Binding a minibinder to a BFN domain

An arginine projected from a largely hydrophobic strand in the target, a BFN domain-containing protein from unclassified Planctomycetota, placing a positive charge beside a patch of valines and isoleucines.

Target sequence: MDIEMELSRIVIQENTDQQIIVLKEKQGPRSFAIVIGMAEAYAIHQRLKGFIPPRPLTHDLVHNVIEDMGGQLERIVINDLRDHTFYARLVIRDRQGGLIEVDSRPSDAIALVAGNDRVPVFVAEHVLDEVS

Starting binder, 66 residues: YKVYIFFFDPDGKEDVTILDLSPDPDGEPVIVDVRISDDLKFRFVLDPDDELSVYIFNANGIVAKV

In silico complex, binder last:
Amino acid sequence: MDIEMELSRIVIQENTDQQIIVLKEKQGPRSFAIVIGMAEAYAIHQRLKGFIPPRPLTHDLVHNVIEDMGGQLERIVINDLRDHTFYARLVIRDRQGGLIEVDSRPSDAIALVAGNDRVPVFVAEHVLDEVS
Amino acid sequence: YKVYIFFFDPDGKEDVTILDLSPDPDGEPVIVDVRISDDLKFRFVLDPDDELSVYIFNANGIVAKV
Repeated sequence: MDIEMELSRIVIQENTDQQIIVLKEKQGPRSFAIVIGMAEAYAIHQRLKGFIPPRPLTHDLVHNVIEDMGGQLERIVINDLRDHTFYARLVIRDRQGGLIEVDSRPSDAIALVAGNDRVPVFVAEHVLDEVS
Repeated sequence: YKVYIFFFDPDGKEDVTILDLSPDPDGEPVIVDVRISDDLKFRFVLDPDDELSVYIFNANGIVAKV
């Protein structure tokens, strides 16, 4: 079972590359943190602010490739935690109505959907149980 | 050292808390606790050698050190 989540915090620390994001249940009390890099934290934050760069950045480019190939990103799922590493999937609907799942880091998946309320974020319940 | 904690509410409004940590002149570690939610807390530790660490606590104890 997948639990819908939302991004509630970004923690940026000077002089370190390790930053933190916090996900919170949309309809519940549980929260957990994921450690990410500075570049990924910056990308997430800029997209949440609605910043539109003059040239597509990496996550904008990924979004454009998905759409230009006829796909629609329907949701992301943080689906596993192994050896202290979180895993995610991008769930894409193709033009024939089939589903494609693409392996992703949670940081990249969240950066892709940051600022877009139409693409929900999920965490598999066993992952949420392990970290919360 | 500065730590920026950005908060996002359902209305899309952003707020920020800034922690400004400086080394203790007597060489003691500087410790700041920040409660994120009922089940999540961060502990920021600036040691005397200017290394900033973050300990992440869930309801059951420490789950990570950054």

The binder's first strand paired with the target strand bearing this arginine, Arg9, while its later strands covered target Val11, Ile20, Val22 and Ala33. All structures and outcomes here were computed, and no affinity was measured. Each trial made substitutions in the parent, the best design so far, and only predicted improvements were carried forward.

1. Val66Met replaced the binder's last residue, which lay against target Gln18 and Val35. The predicted affinity was conserved, and the parent stayed. Methionine also reached target Gln19 and Ile20, but binder Val54 lost Ile20, so one contact may simply have replaced another.

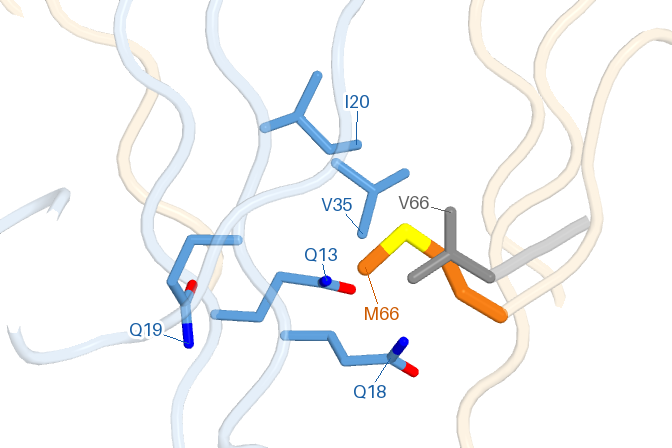
Val66Met near target Gln18, Gln19, Ile20 and Val35, with the old side chain gray, the new one orange and target residues blue. Each close-up shows one of several predicted models, with close polar atoms joined by dashes; some don't hold up in repeat predictions, and the text doesn't count them.

2. Ile5Val shortened a first-strand residue resting on target Val11. Our calculations indicated that it disfavored complex formation, and it was dropped. Valine still met Val11, while binder Phe8 lost target His45. The smaller side chain perhaps supported the paired strands less well.

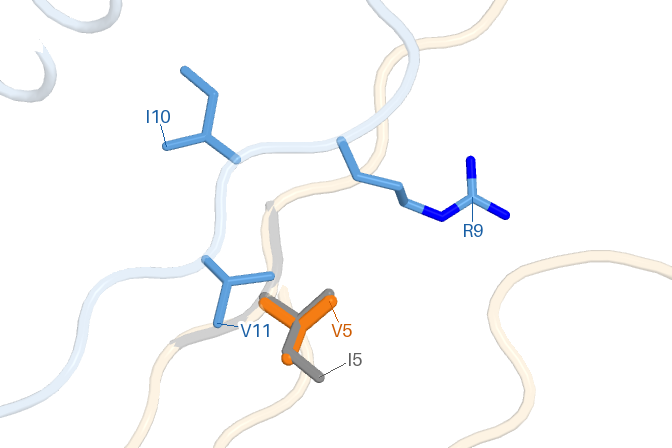
Ile5Val beside target Arg9, Ile10 and Val11.

3. Tyr1Met removed a ring that leaned on target Asn15. With it, the binder was predicted to grip better, and it became the parent. Methionine only grazed target Glu14 and Asn15, but binder Leu40 gained target Ala33 and binder Leu52 gained target Gln13, suggesting an indirect benefit.

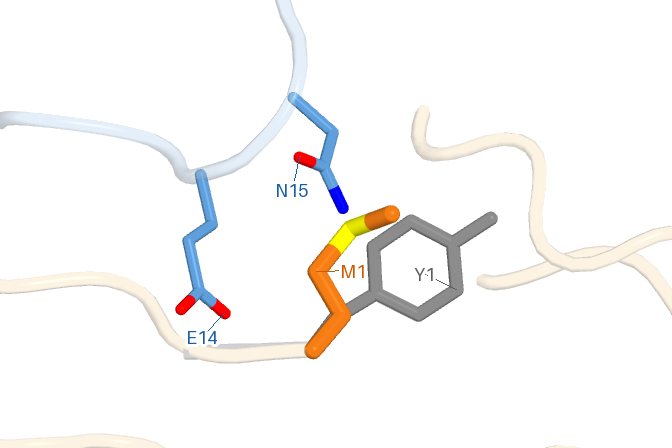
Tyr1Met beside target Glu14 and Asn15.

4. Lys2Arg + Leu40Ile + Leu52Ser altered three strands. Lys2 had hydrogen-bonded to target Glu14, Leu40 had covered target Val22, Ser31, Phe32 and Ala33, and Leu52 had touched target Gln13. The modelled grip loosened greatly, and the set was discarded. No reliable pose emerged, so neither a contact nor a single substitution could be blamed.

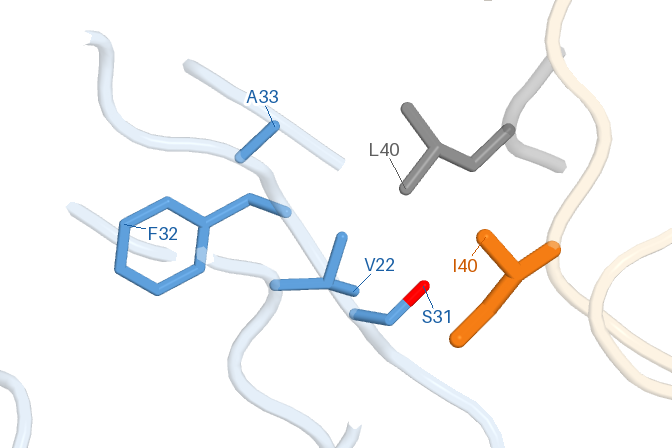
Leu40Ile with target Val22, Ser31, Phe32 and Ala33.

5. Phe7Asn exchanged a first-strand ring lying against target Arg9 for a small amide. It improved the predicted affinity and was kept. Asparagine held the contact and added a hydrogen bond, probably suiting the arginine's polar end better. Binder Met1 also settled against target Glu14, and binder Phe8 against target Leu7.

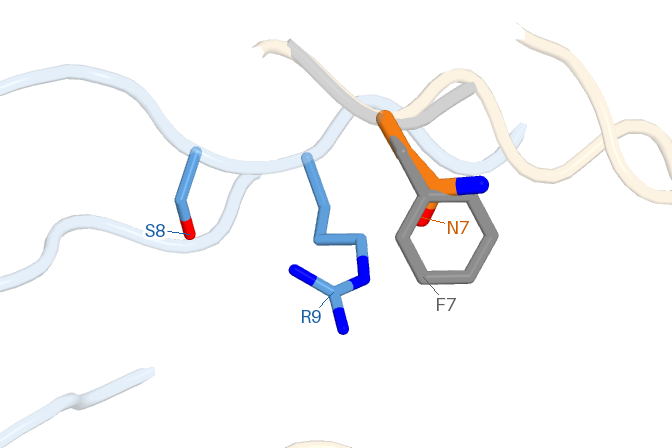
Phe7Asn beside target Ser8 and Arg9.

6. Phe8Tyr + Gly12Ala + Val66Ile changed two loop residues and the terminus. Phe8 had contacted target residues Leu7 through Ile10 and Leu48, Gly12 had no steady partner, and Val66 had touched target Gln18 and Val35. Calculations indicated that the set favored complex formation, and all three entered the parent. Tyrosine added a hydrogen bond to target His45, which binder Glu14 lost, and isoleucine reached target Ile20. Binder Asp9 gained a hydrogen bond to target Ser8 and salt bridges to Arg9 and Lys24. Any of the new contacts might have contributed.

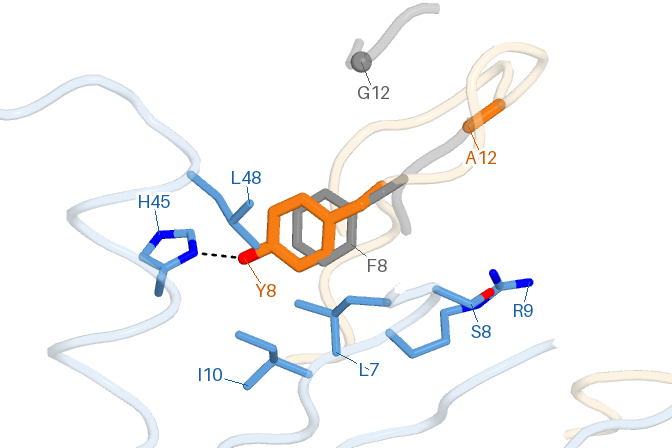
Phe8Tyr and Gly12Ala with target Leu7 through Ile10, His45 and Leu48.

7. Asp9Phe removed the loop carboxylate that engaged target Ser8, Arg9 and Lys24. This binder was predicted to grip worse and was set aside. The ring rested on Ser8 and Arg9 without the hydrogen bond or salt bridges, suggesting that this basic patch preferred an acid.

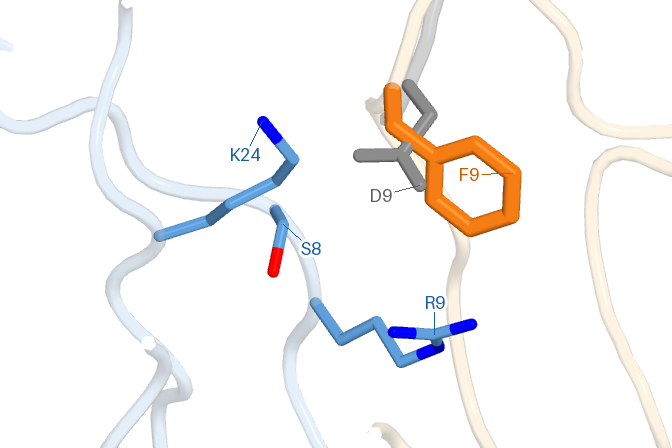
Asp9Phe facing target Ser8, Arg9 and Lys24.

8. Asn60Arg lengthened a loop residue that brushed target Ser132. The computed grip neither tightened nor loosened, so the parent stood. Arginine hydrogen-bonded to the backbone of target Asp129, Glu130 and Ser132, but the cost of ordering a long side chain may have offset those bonds.

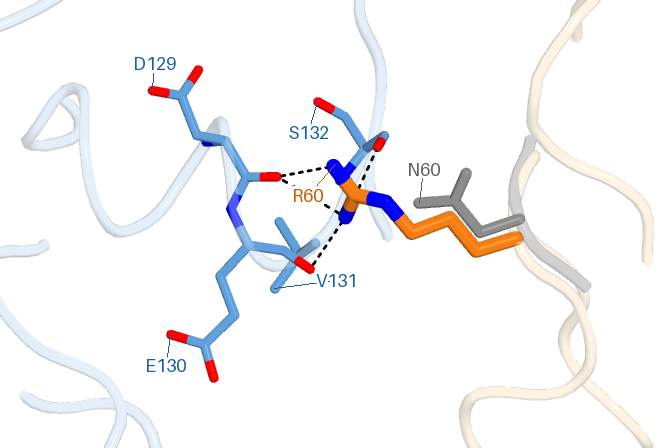
Asn60Arg near target residues Asp129 through Ser132.

9. Asp38Glu extended a loop acid with no lasting target contact. Predicted affinity was conserved, and the substitution was not kept. Glutamate found no partner either, which probably explained the indifference.

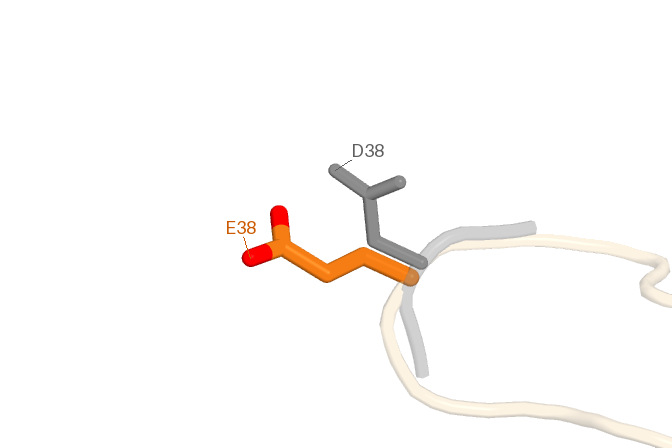
Asp38Glu, with no target residue near enough to draw.

10. Asp39Ser + Val54Thr + Asn60Arg changed two loops and the fifth strand. Asp39 had hydrogen-bonded to the backbone of target Ser31, Val54 had grazed target Gln13 and Ile20, and Asn60 had brushed target Ser132. In our calculations the set favored complex formation, and it was carried forward. Serine kept the Ser31 bond and touched Ser132, threonine hydrogen-bonded to Gln13, and arginine bonded to the backbone of target Asp129 and Glu130. Since Asn60Arg alone had been neutral, the gain probably required at least one of the other substitutions.

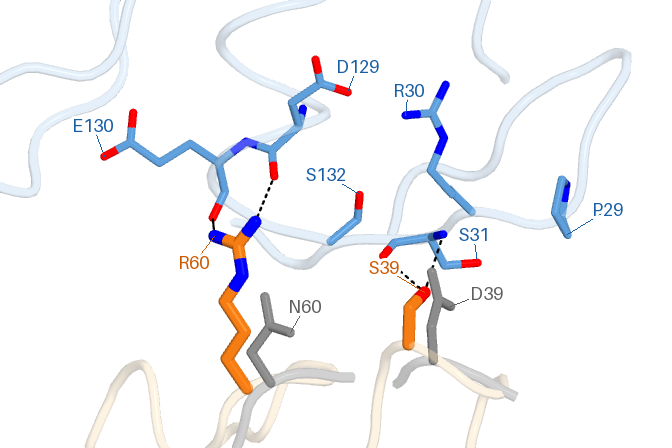
Asp39Ser and Asn60Arg near target Ser31, Asp129, Glu130 and Ser132.

11. Asn7Glu + Thr54Leu + Ile56Phe replaced the hydrogen-bond partners of target Arg9 and Gln13, and a fifth-strand residue covering target Ile20 and Ala33. The binder was predicted to grip far worse, and the parent stayed. Glutamate formed a salt bridge with Arg9, leucine traded the Gln13 bond for contact with Ile20, and phenylalanine also reached target Val35. Binder Asp9 lost its bonds to target Ser8 and Arg9. Competition between the acids or crowding on the fifth strand could have been responsible.

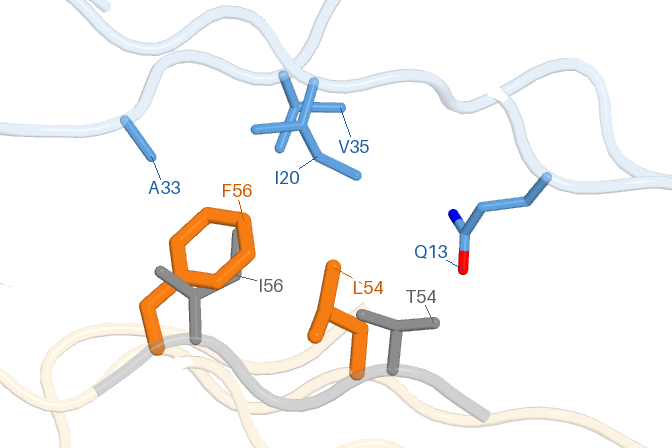
Ile56Phe and Thr54Leu with target Gln13, Ile20, Ala33 and Val35.

12. Leu40Glu put a charge on the fourth strand, where leucine covered target Val22, Ser31, Phe32 and Ala33. The modelled grip loosened, and leucine was retained. Glutamate left that patch for a salt bridge with target Arg9, which apparently did not repay the lost hydrophobic contact.

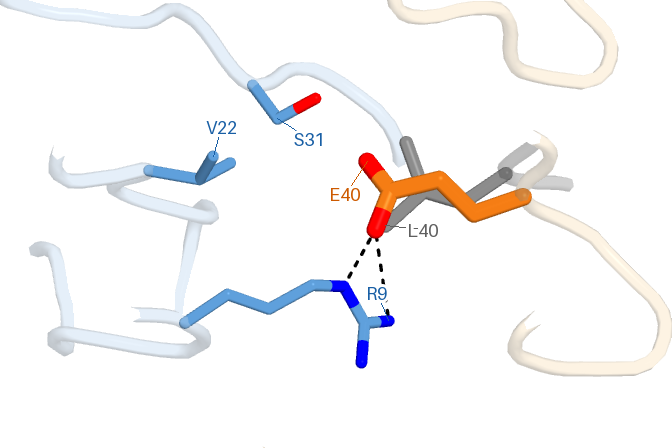
Leu40Glu near target Arg9, Val22 and Ser31, with the old binder laid onto the new pose.

13. Asp9Arg + Ser37Asp + Phe42Glu changed charge at three positions. Asp9 had engaged target Ser8, Arg9 and Lys24, Ser37 had skimmed target Pro29 and Ser31, and Phe42 had covered target Val11, Ile20, Val22 and Ala33. Predicted affinity was severely compromised, and the set was rejected. The complex could not be modelled reliably. Repulsion at the basic patch and burial of an acid were both plausible causes, but neither was isolated.

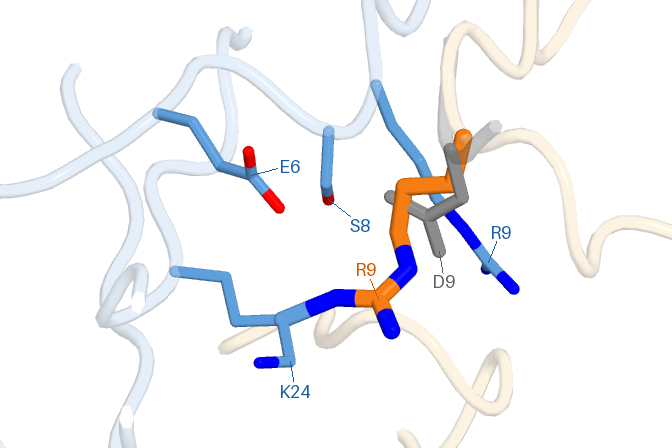
Asp9Arg with target Glu6, Ser8, Arg9 and Lys24.

14. Tyr8Leu removed the loop ring that contacted target Leu7 through Ile10 and Leu48 and hydrogen-bonded to His45. Our calculations found it neutral toward complex formation, so tyrosine stayed. Leucine kept the packing and the backbone bond to target Ser8, and binder Phe6 regained target Ile10. Filling this space seemed to matter more than bonding to His45.

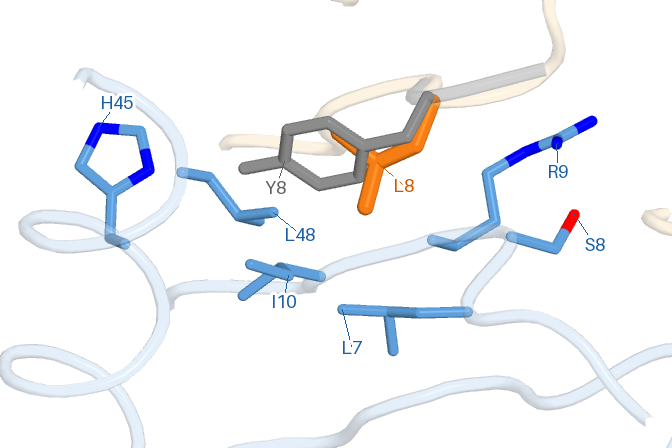
Tyr8Leu among target Leu7 through Ile10, His45 and Leu48.

15. Ile36Trp enlarged a third-strand residue touching target Arg9. With it, the binder was expected to grip worse, and it was dropped. Tryptophan still met Arg9, and binder Asp15 gained a salt bridge to target Lys49, but binder Tyr4 lost its packing against target Ile12. The added bulk may have shifted the binder.

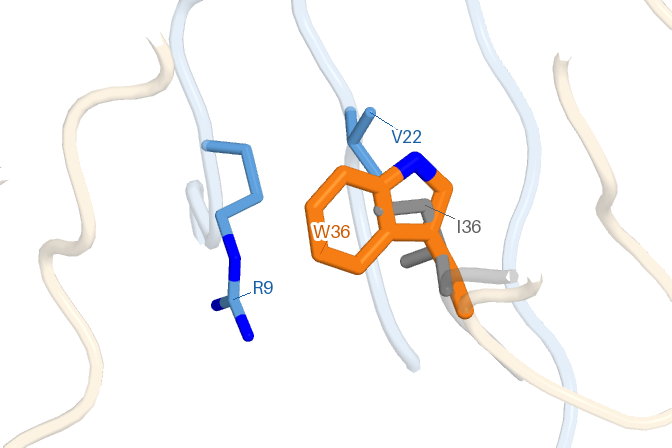
Ile36Trp near target Arg9 and Val22.

16. Leu40Phe + Phe44Glu + Arg60Ala altered the fourth strand and a loop. Leu40 had covered target Val22 and Ser31 through Ala33, Phe44 had rested on target Val11, and Arg60 had bonded to target Asp129 and Glu130. The predicted grip loosened sharply, and none was kept. Phe40 missed Ala33, Glu44 only skimmed target Val11 and Gln13, and Ala60 had no steady partner. Binder Ser39 also lost its contacts. An acid beside Val11 was a likely cost, though its share was unknown.

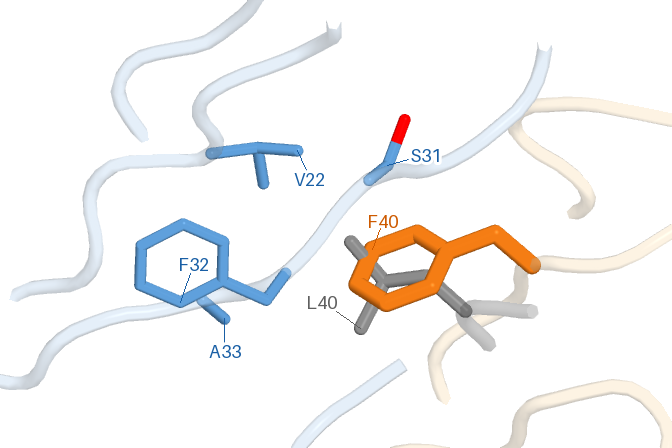
Leu40Phe with target Val22, Ser31, Phe32 and Ala33.

17. Asp9Glu lengthened the acid engaging target Ser8, Arg9 and Lys24. Computed affinity was conserved, and aspartate stayed. Glutamate kept the Ser8 hydrogen bond and the Arg9 salt bridge while merely touching Lys24, suggesting that charge mattered more than length.

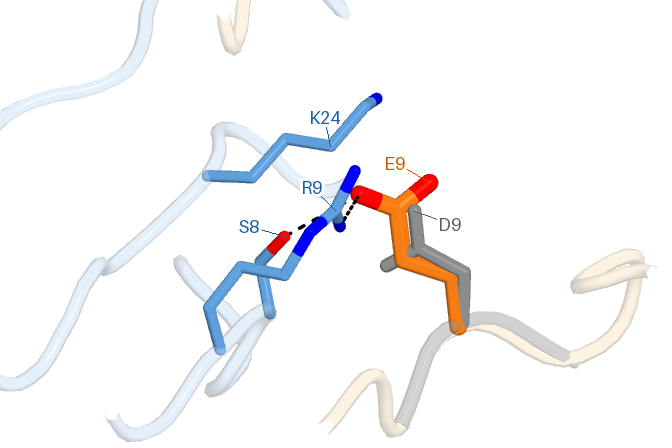
Asp9Glu facing target Ser8, Arg9 and Lys24.

The best design came from trial 10 and was predicted to bind far better than the start, with a confidently modelled interface. It carried Tyr1Met + Phe7Asn + Phe8Tyr + Gly12Ala + Asp39Ser + Val54Thr + Asn60Arg + Val66Ile.

Final sequence: MKVYIFNYDPDAKEDVTILDLSPDPDGEPVIVDVRISDSLKFRFVLDPDDELSTYIFNARGIVAKI

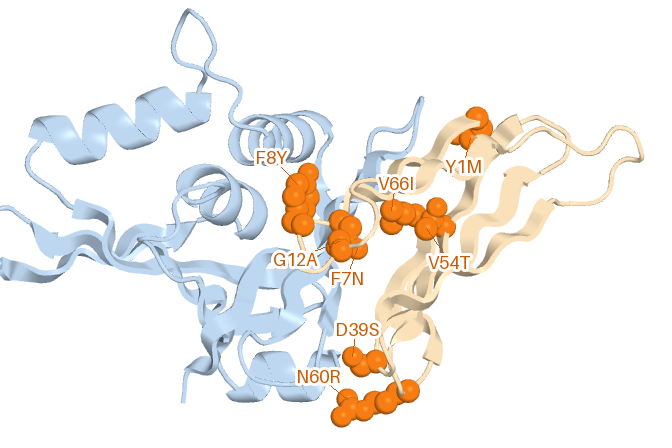
The final complex, with the target pale blue, the binder pale orange and side chains that differ from the start as orange spheres.

The predictions favored a binder whose residues 2 to 8 paired, backbone to backbone, with target Ser8 through Glu14. Along that edge they preferred isoleucine over valine at binder position 5, asparagine over phenylalanine at 7, and an acid at 9 facing target Arg9 and Lys24. Tyrosine and leucine both served at 8.

Binder Leu40, Phe42, Phe44, Ile56 and Ile66 covered the target's hydrophobic sheet, ringed by hydrogen bonds from Ser39, Thr54 and Arg60, although several of these were tested only in combination. The predictions argued against putting acids in that hydrophobic layer, removing the acid at 9, or placing tryptophan at 36. Extra contacts, even salt bridges, did not by themselves ensure better predicted binding.